Minibinder mutations against a Phenylobacterium NadR/Ttd14 AAA domain

A tryptophan in a loop is the most distinctive residue of this site on the NadR/Ttd14 AAA domain-containing protein from Phenylobacterium. The site also takes in an arginine-bearing helix, a glycine-rich loop and a loop of mixed charge.

Target: MIVSKPNFFLLTGGPGVGKTTLIEQLRARGERCVEETHRRVIRDEVQSGGSAVPWIDSQAYGERTAREDIAIFNSMIDVEERVFFDRGVPDTGGAGFTPPPWFAEALHTRRYNAHVFVPPPWREIYAQDAERKQTFEDCLATHEVVLKAYRALGYQPVLLPLTDVETRAEFVLAYVEGTSA

Starting binder, 63 residues: MTFLEYLKSEDPEAYEELKERLSATTTQAEALDAMWDFFDENGFDDLDPDDFIEIMEEWEKSR

In silico complex, binder last:
Amino acid sequence: MIVSKPNFFLLTGGPGVGKTTLIEQLRARGERCVEETHRRVIRDEVQSGGSAVPWIDSQAYGERTAREDIAIFNSMIDVEERVFFDRGVPDTGGAGFTPPPWFAEALHTRRYNAHVFVPPPWREIYAQDAERKQTFEDCLATHEVVLKAYRALGYQPVLLPLTDVETRAEFVLAYVEGTSA
Amino acid sequence: MTFLEYLKSEDPEAYEELKERLSATTTQAEALDAMWDFFDENGFDDLDPDDFIEIMEEWEKSR
């Protein structure tokens, strides 16, 4: 059964693009926001003496994180107000994770809004510092991997403008109000 | 480029601080908390687990 939640808006992206700051700005504006799961999953696993952490058993870690993200999605099916997610089910996995059939099924049956917000790496800042140019190329590579993955799942990435976080939040909210169905 | 390579080249004082904080820990839980405290204090809160696997693997080898 496909569950489509057009009121669930994903924010995703590579490292160092200001996604956390944007989530905090949206929350400060009264939006309901769901935090990413990876730190909680890792902390819980380490404290329980388990091995499902990325540096020990990356497959088990990926499966545990995927189950948490799916469980969060399913727990909110009856929520009708808009919700912003700091990454979600499509962001689960990485090196050493082979999607099991139940996760591959969830990618198709648990659907967020088709428009996924992506803060891009900011070239102008990186280009002003020769040492940071190499870091920008790594951020750009990760950014392209994320875009490709989301497009392969049928989502449409929406690149955020290269501007301050308040203006980025306004862009997101205006976009959401213009495309709400 | 790994996160450790990036940090060593861009902010060697922060790199040495991270290594020092981690060297003072004896359990995996302590190392994890020290690493995340370091990230939060230095603005690295967007990192994925894949970005810091090297840190935790090296900690395991050095204890």

All structures and binding outcomes here are computed, not measured. Each variant is made from the best design so far, called the parent.

1. The binder takes E10->D, D40->R and F44->Y. E10 pairs with target R132 near the acidic D129 and E131, D40 pairs with target R39, and F44 has no steady contact. With these mutations, predicted binding goes down. The complex cannot be modelled reliably, though an arginine facing R39 plausibly turns attraction into repulsion.

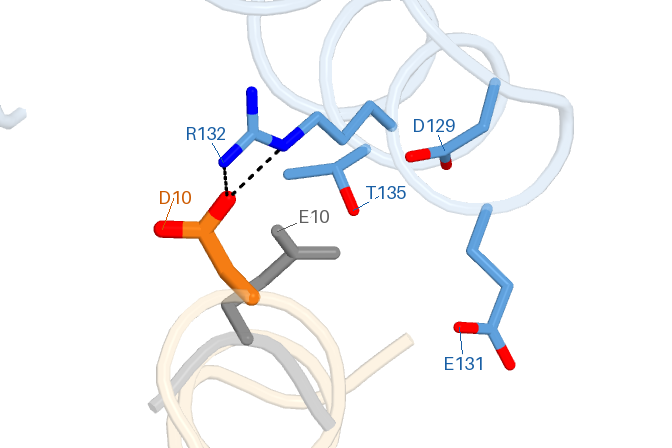
E10->D near target D129, E131 and R132, with the old side chain gray, the new one orange and the target's residues blue. Throughout, dashed lines are the polar contacts of just the one model drawn; the description keeps to bonds found in a majority of the models.

2. A29->M replaces an alanine in binder helix 3 that only grazes target V46. The variant is predicted to bind more tightly and becomes the parent. Methionine lies against target R43, V46 and Q47, and binder L32 gains contact with target W55. The long, flexible side chain probably covers surface that alanine cannot reach.

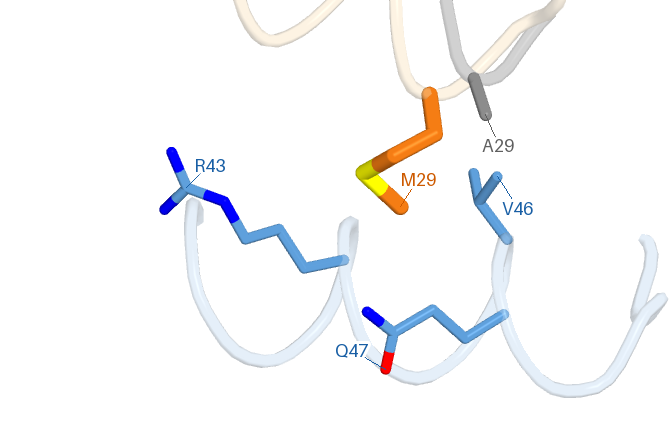
A29->M with target R43, V46 and Q47.

3. W36->F shrinks a helix 3 ring that rests on target R39, I42 and R43. Engagement will likely be impaired. Phenylalanine keeps both arginines but loses I42, and binder P49 leaves target H38. The larger ring seems necessary to span this patch.

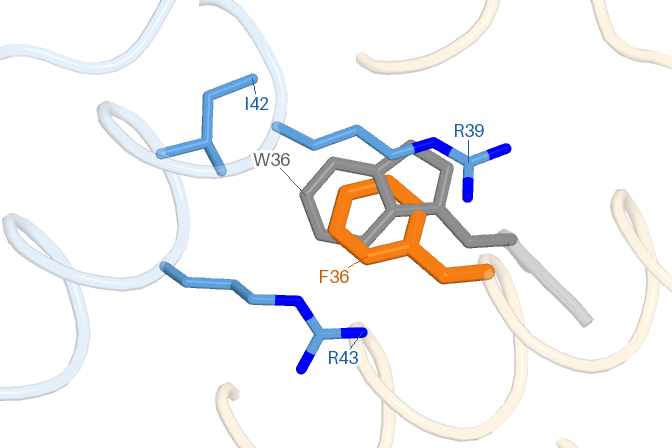
W36->F with target R39, I42 and R43.

4. F39->M, D40->L and I53->L come together. Binder F39 brushes target R39, D40 forms a salt bridge with that arginine, and I53 sits on target P54 and W55. Predicted affinity goes down. No dependable structure emerges; leucine cannot keep the salt bridge, but any of the three may contribute.

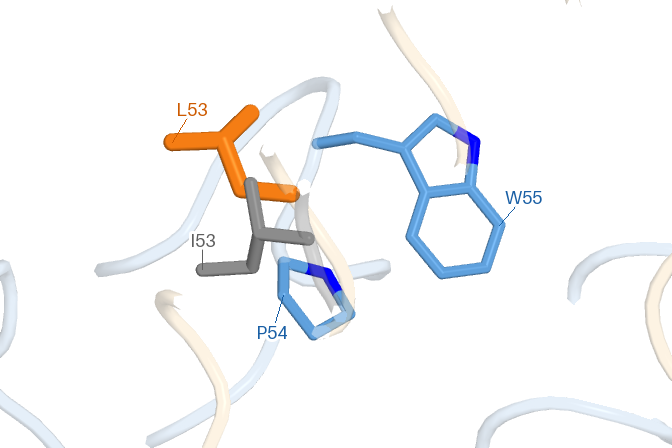
I53->L with target P54 and W55.

5. D45->E lengthens a binder loop residue lying against target T20. The computed effect is about null, and the parent stays. Glutamate makes hydrogen bonds with target G16, T20 and T21, while binder D46 loses its bond to target G18 and binder F52 leaves target H38. Gains and losses may cancel.

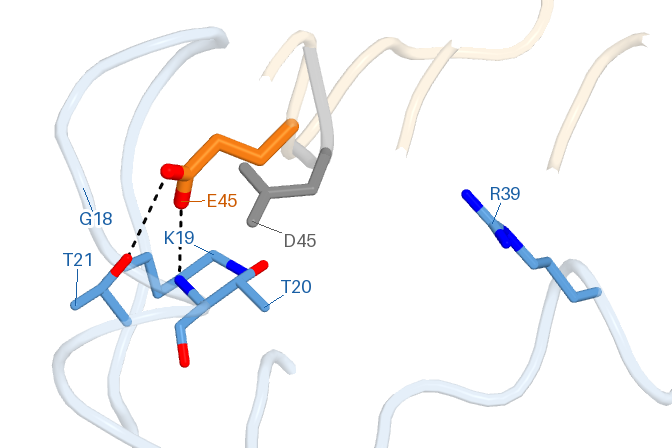
D45->E with target G18, K19, T20 and T21.

6. This variant carries Q28->M, D46->Y and D48->S. Binder Q28 touches target V46 and W55, D46 bonds to the target backbone from V17 to T20 and pairs with K19 there, and D48 skims target R87. Modelled binding goes down. The binder shifts: M28 keeps only V46, Y46 only packs against target P15, and S48 has no steady partner. Losing a carboxylate suited to backbone amides is a likely cost.

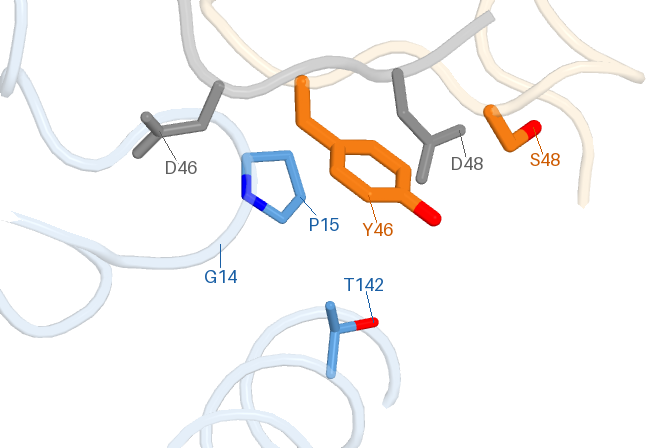
D46->Y and D48->S near target G14, P15 and T142, with the old binder laid onto the new pose.

7. The mutations are M1->I, D40->E and E60->Y. Binder M1 lightly touches target T135 and D138, D40 pairs with target R39, and E60 just reaches target W55. The complex is predicted to be less tight than the parent's. Y60 settles on target W55 and I56, but E40 loses the salt bridge, which may depend on length as well as charge.

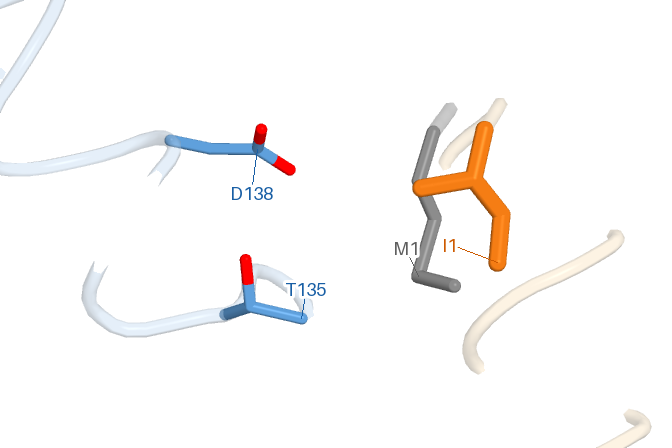
M1->I with target T135 and D138.

8. Q28->M, W36->F and D46->E alter the binder's contacts with target V46 and W55, the arginine-bearing helix and the glycine-rich loop, respectively. Engagement is expected to suffer. M28 and F36 keep their partners, while E46 gives up the loop hydrogen bonds and pairs with target R87. W36->F is unfavorable alone, so the share due to the others is unclear.

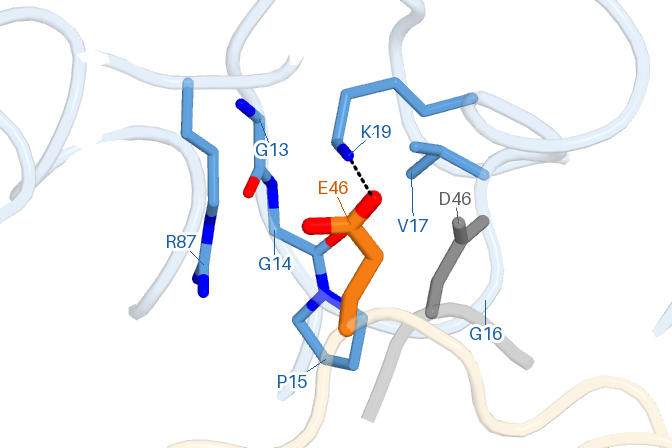
D46->E with target G13 to V17, K19 and R87.

9. E10->A, D45->S and M56->L replace binder residues that contact target R132, T20 and W55, respectively. Predicted affinity falls sharply. The binder cannot be placed with confidence, so contacts offer no explanation, although removing two acids beside a largely basic site may matter.

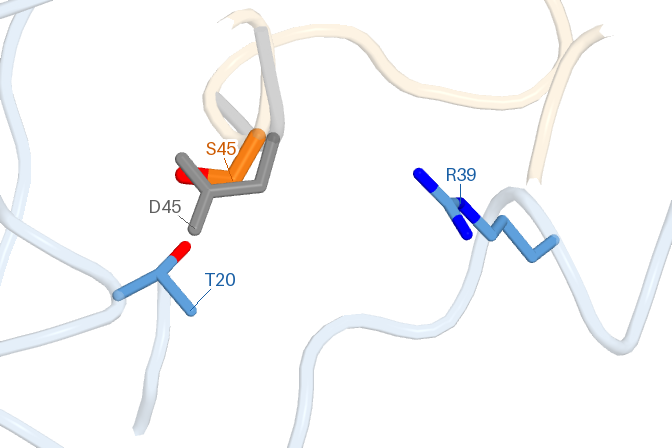
D45->S near target T20 and R39, with the variant laid onto the earlier design's pose.

10. The binder takes M1->L, M29->F and E57->V. M29 lies on target R43, V46 and Q47, while M1 and E57 make only glancing contacts. The computed effect on binding is unfavorable. F29 keeps the same partners, L1 has no steady contact and V57 still grazes target W55. These contacts do not explain the drop.

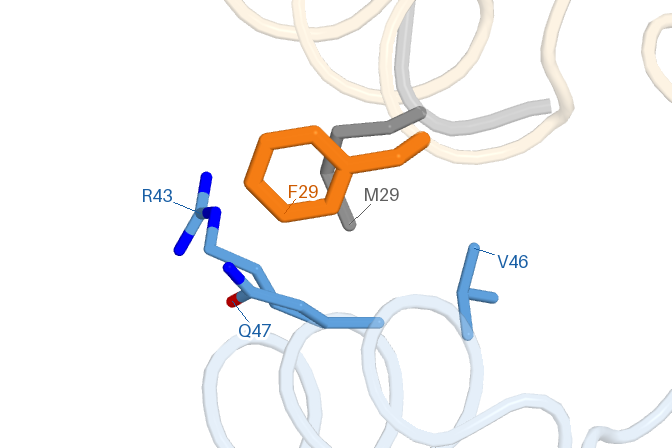
M29->F with target R43, V46 and Q47.

11. P49->V replaces a proline in binder helix 4 that nestles against target H38, P54 and Y61. With this mutation, predicted binding goes down. Valine touches target H38 and R39 instead, and binder F52 and Y6 lose target W55 and T135, respectively. Proline's rigid ring probably helps seat the start of the helix.

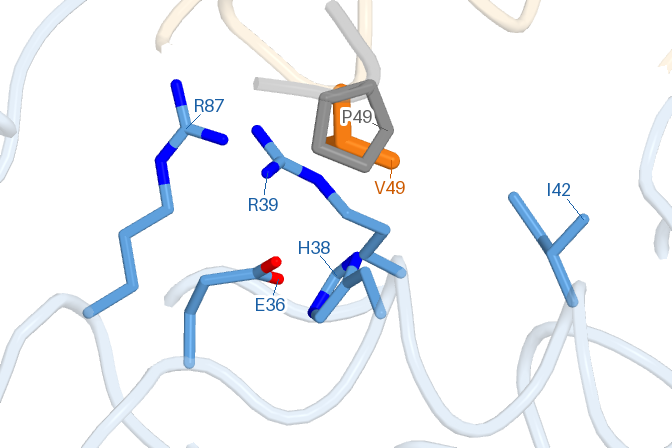
P49->V near target H38, R39 and I42, with the old binder laid onto the new pose.

12. N42->H, D45->E and L47->D are combined. Binder N42 has no steady contact, D45 rests on target T20, and L47 brushes target P15 and H38. The variant is predicted to bind more tightly and becomes the parent. In a shifted pose, D47 pairs with target R87 despite the nearby acid E36, and E45 bonds to target G16 and pairs with R132. Binder Y6 gains hydrogen bonds to the backbone of target A130 and R132. Since D45->E alone is about neutral, D47 is a plausible contributor, though it is not tested alone.

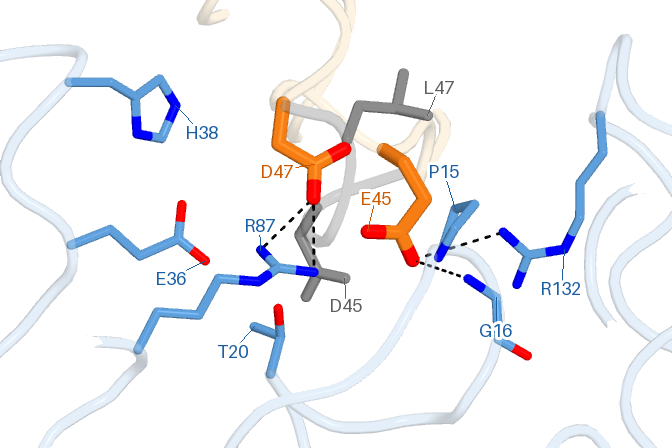
D45->E and L47->D with target G16, E36, R87 and R132.

13. The mutations are Q28->G, L32->Y and D46->E. Binder Q28 and L32 both touch target V46 and W55, L32 also meets target I42, and D46 now bonds to target H38 and R39. Engagement will likely be severely impaired. No reliable complex results. Glycine removes a contacting side chain and tyrosine may crowd the interface, but the causes cannot be separated.

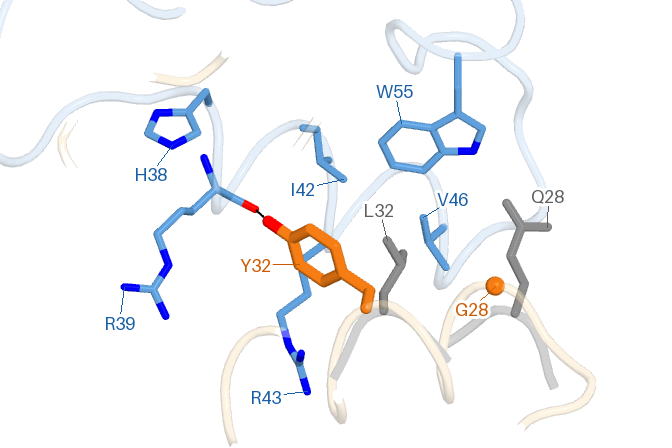
L32->Y and Q28->G with target I42, V46 and W55.

14. W36->R replaces the binder ring lying across target R39, I42 and R43. Predicted affinity drops steeply. The model finds no convincing placement; the likely reason is that a broad nonpolar surface gives way to a positive charge between two arginines.

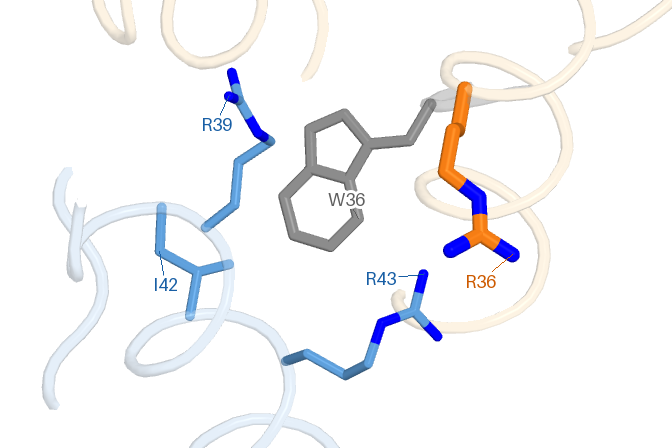
W36->R with target R39, I42 and R43.

15. This variant carries E5->A, Q28->E and L32->V. Binder E5 has no steady contact, Q28 touches target V46 and hydrogen-bonds to W55, and L32 meets target I42, V46 and W55. The computed effect is favorable, and this becomes the parent. E28 keeps V46 and the hydrogen bond, while V32 keeps only W55. A carboxylate may accept the tryptophan's hydrogen bond better, but the contacts do not clearly explain the gain.

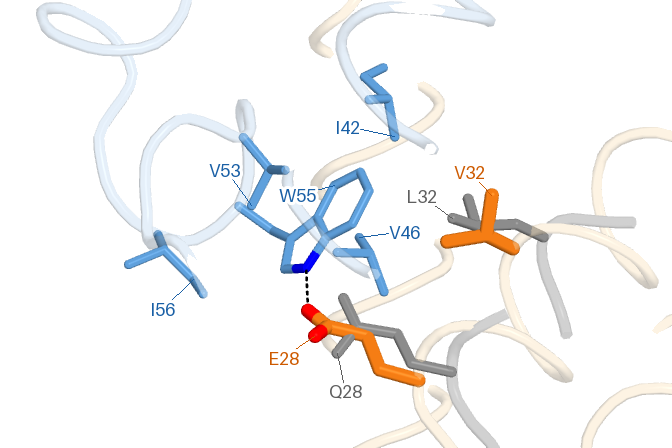
Q28->E and L32->V with target I42, V46 and W55.

16. The binder takes E28->D, E45->K and I53->L. E28 contacts target V46 and W55, E45 bonds to target G16, and I53 sits on target P54 and W55. Predicted binding goes down by a large margin. D28 and K45 lose those hydrogen bonds, L53 keeps only W55, and binder Y6 loses contacts with target E131 to K133. Shorter reach at 28 and reversed charge at 45 may both contribute.

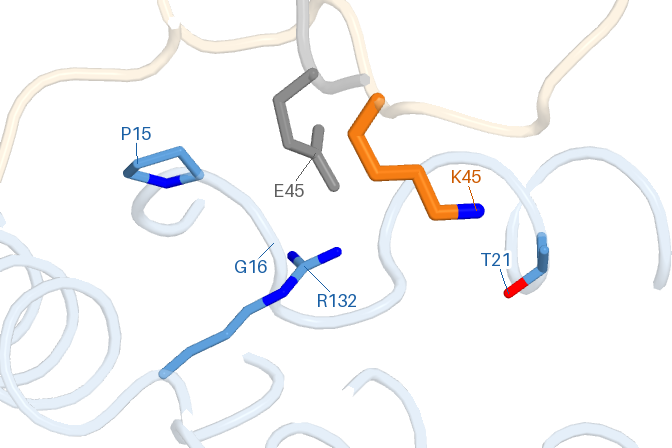
E45->K with target P15, G16, T21 and R132.

The best design is variant 15, predicted to bind far better than the start, with a confidently modelled interface. It carries E5->A, Q28->E, A29->M, L32->V, N42->H, D45->E and L47->D.

Final binder: MTFLAYLKSEDPEAYEELKERLSATTTEMEAVDAMWDFFDEHGFEDDDPDDFIEIMEEWEKSR

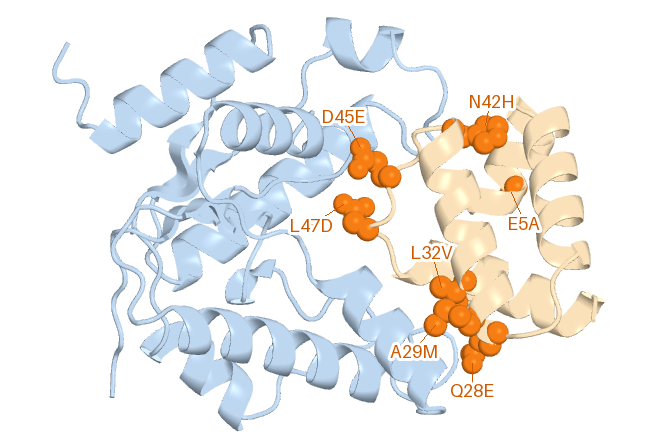
The final complex, with the target pale blue, the binder pale orange and side chains that differ from the start as orange spheres.

The predictions favor a binder that covers the target's arginine-bearing helix with tryptophan at 36 and methionine at 29, and has proline at 49 beside target P54. Single mutations support all three. Around target W55, the favored design offers glutamate at 28 as a hydrogen-bond acceptor, along with nonpolar V32, F52, I53 and M56.

They also favor acids facing the target's basic residues: binder D33 at target R43, D40 and D46 at R39, D47 at R87, and D48 and D51 at K133. Binder E45 and Y6 add bonds to the target backbone. The clearest things to avoid are a smaller ring or a positive charge at 36, and valine at 49. On weaker evidence from combined mutations, the predictions also disfavor replacing D40 or D46, removing the acid at 45, shortening residue 28 and putting leucine at 53.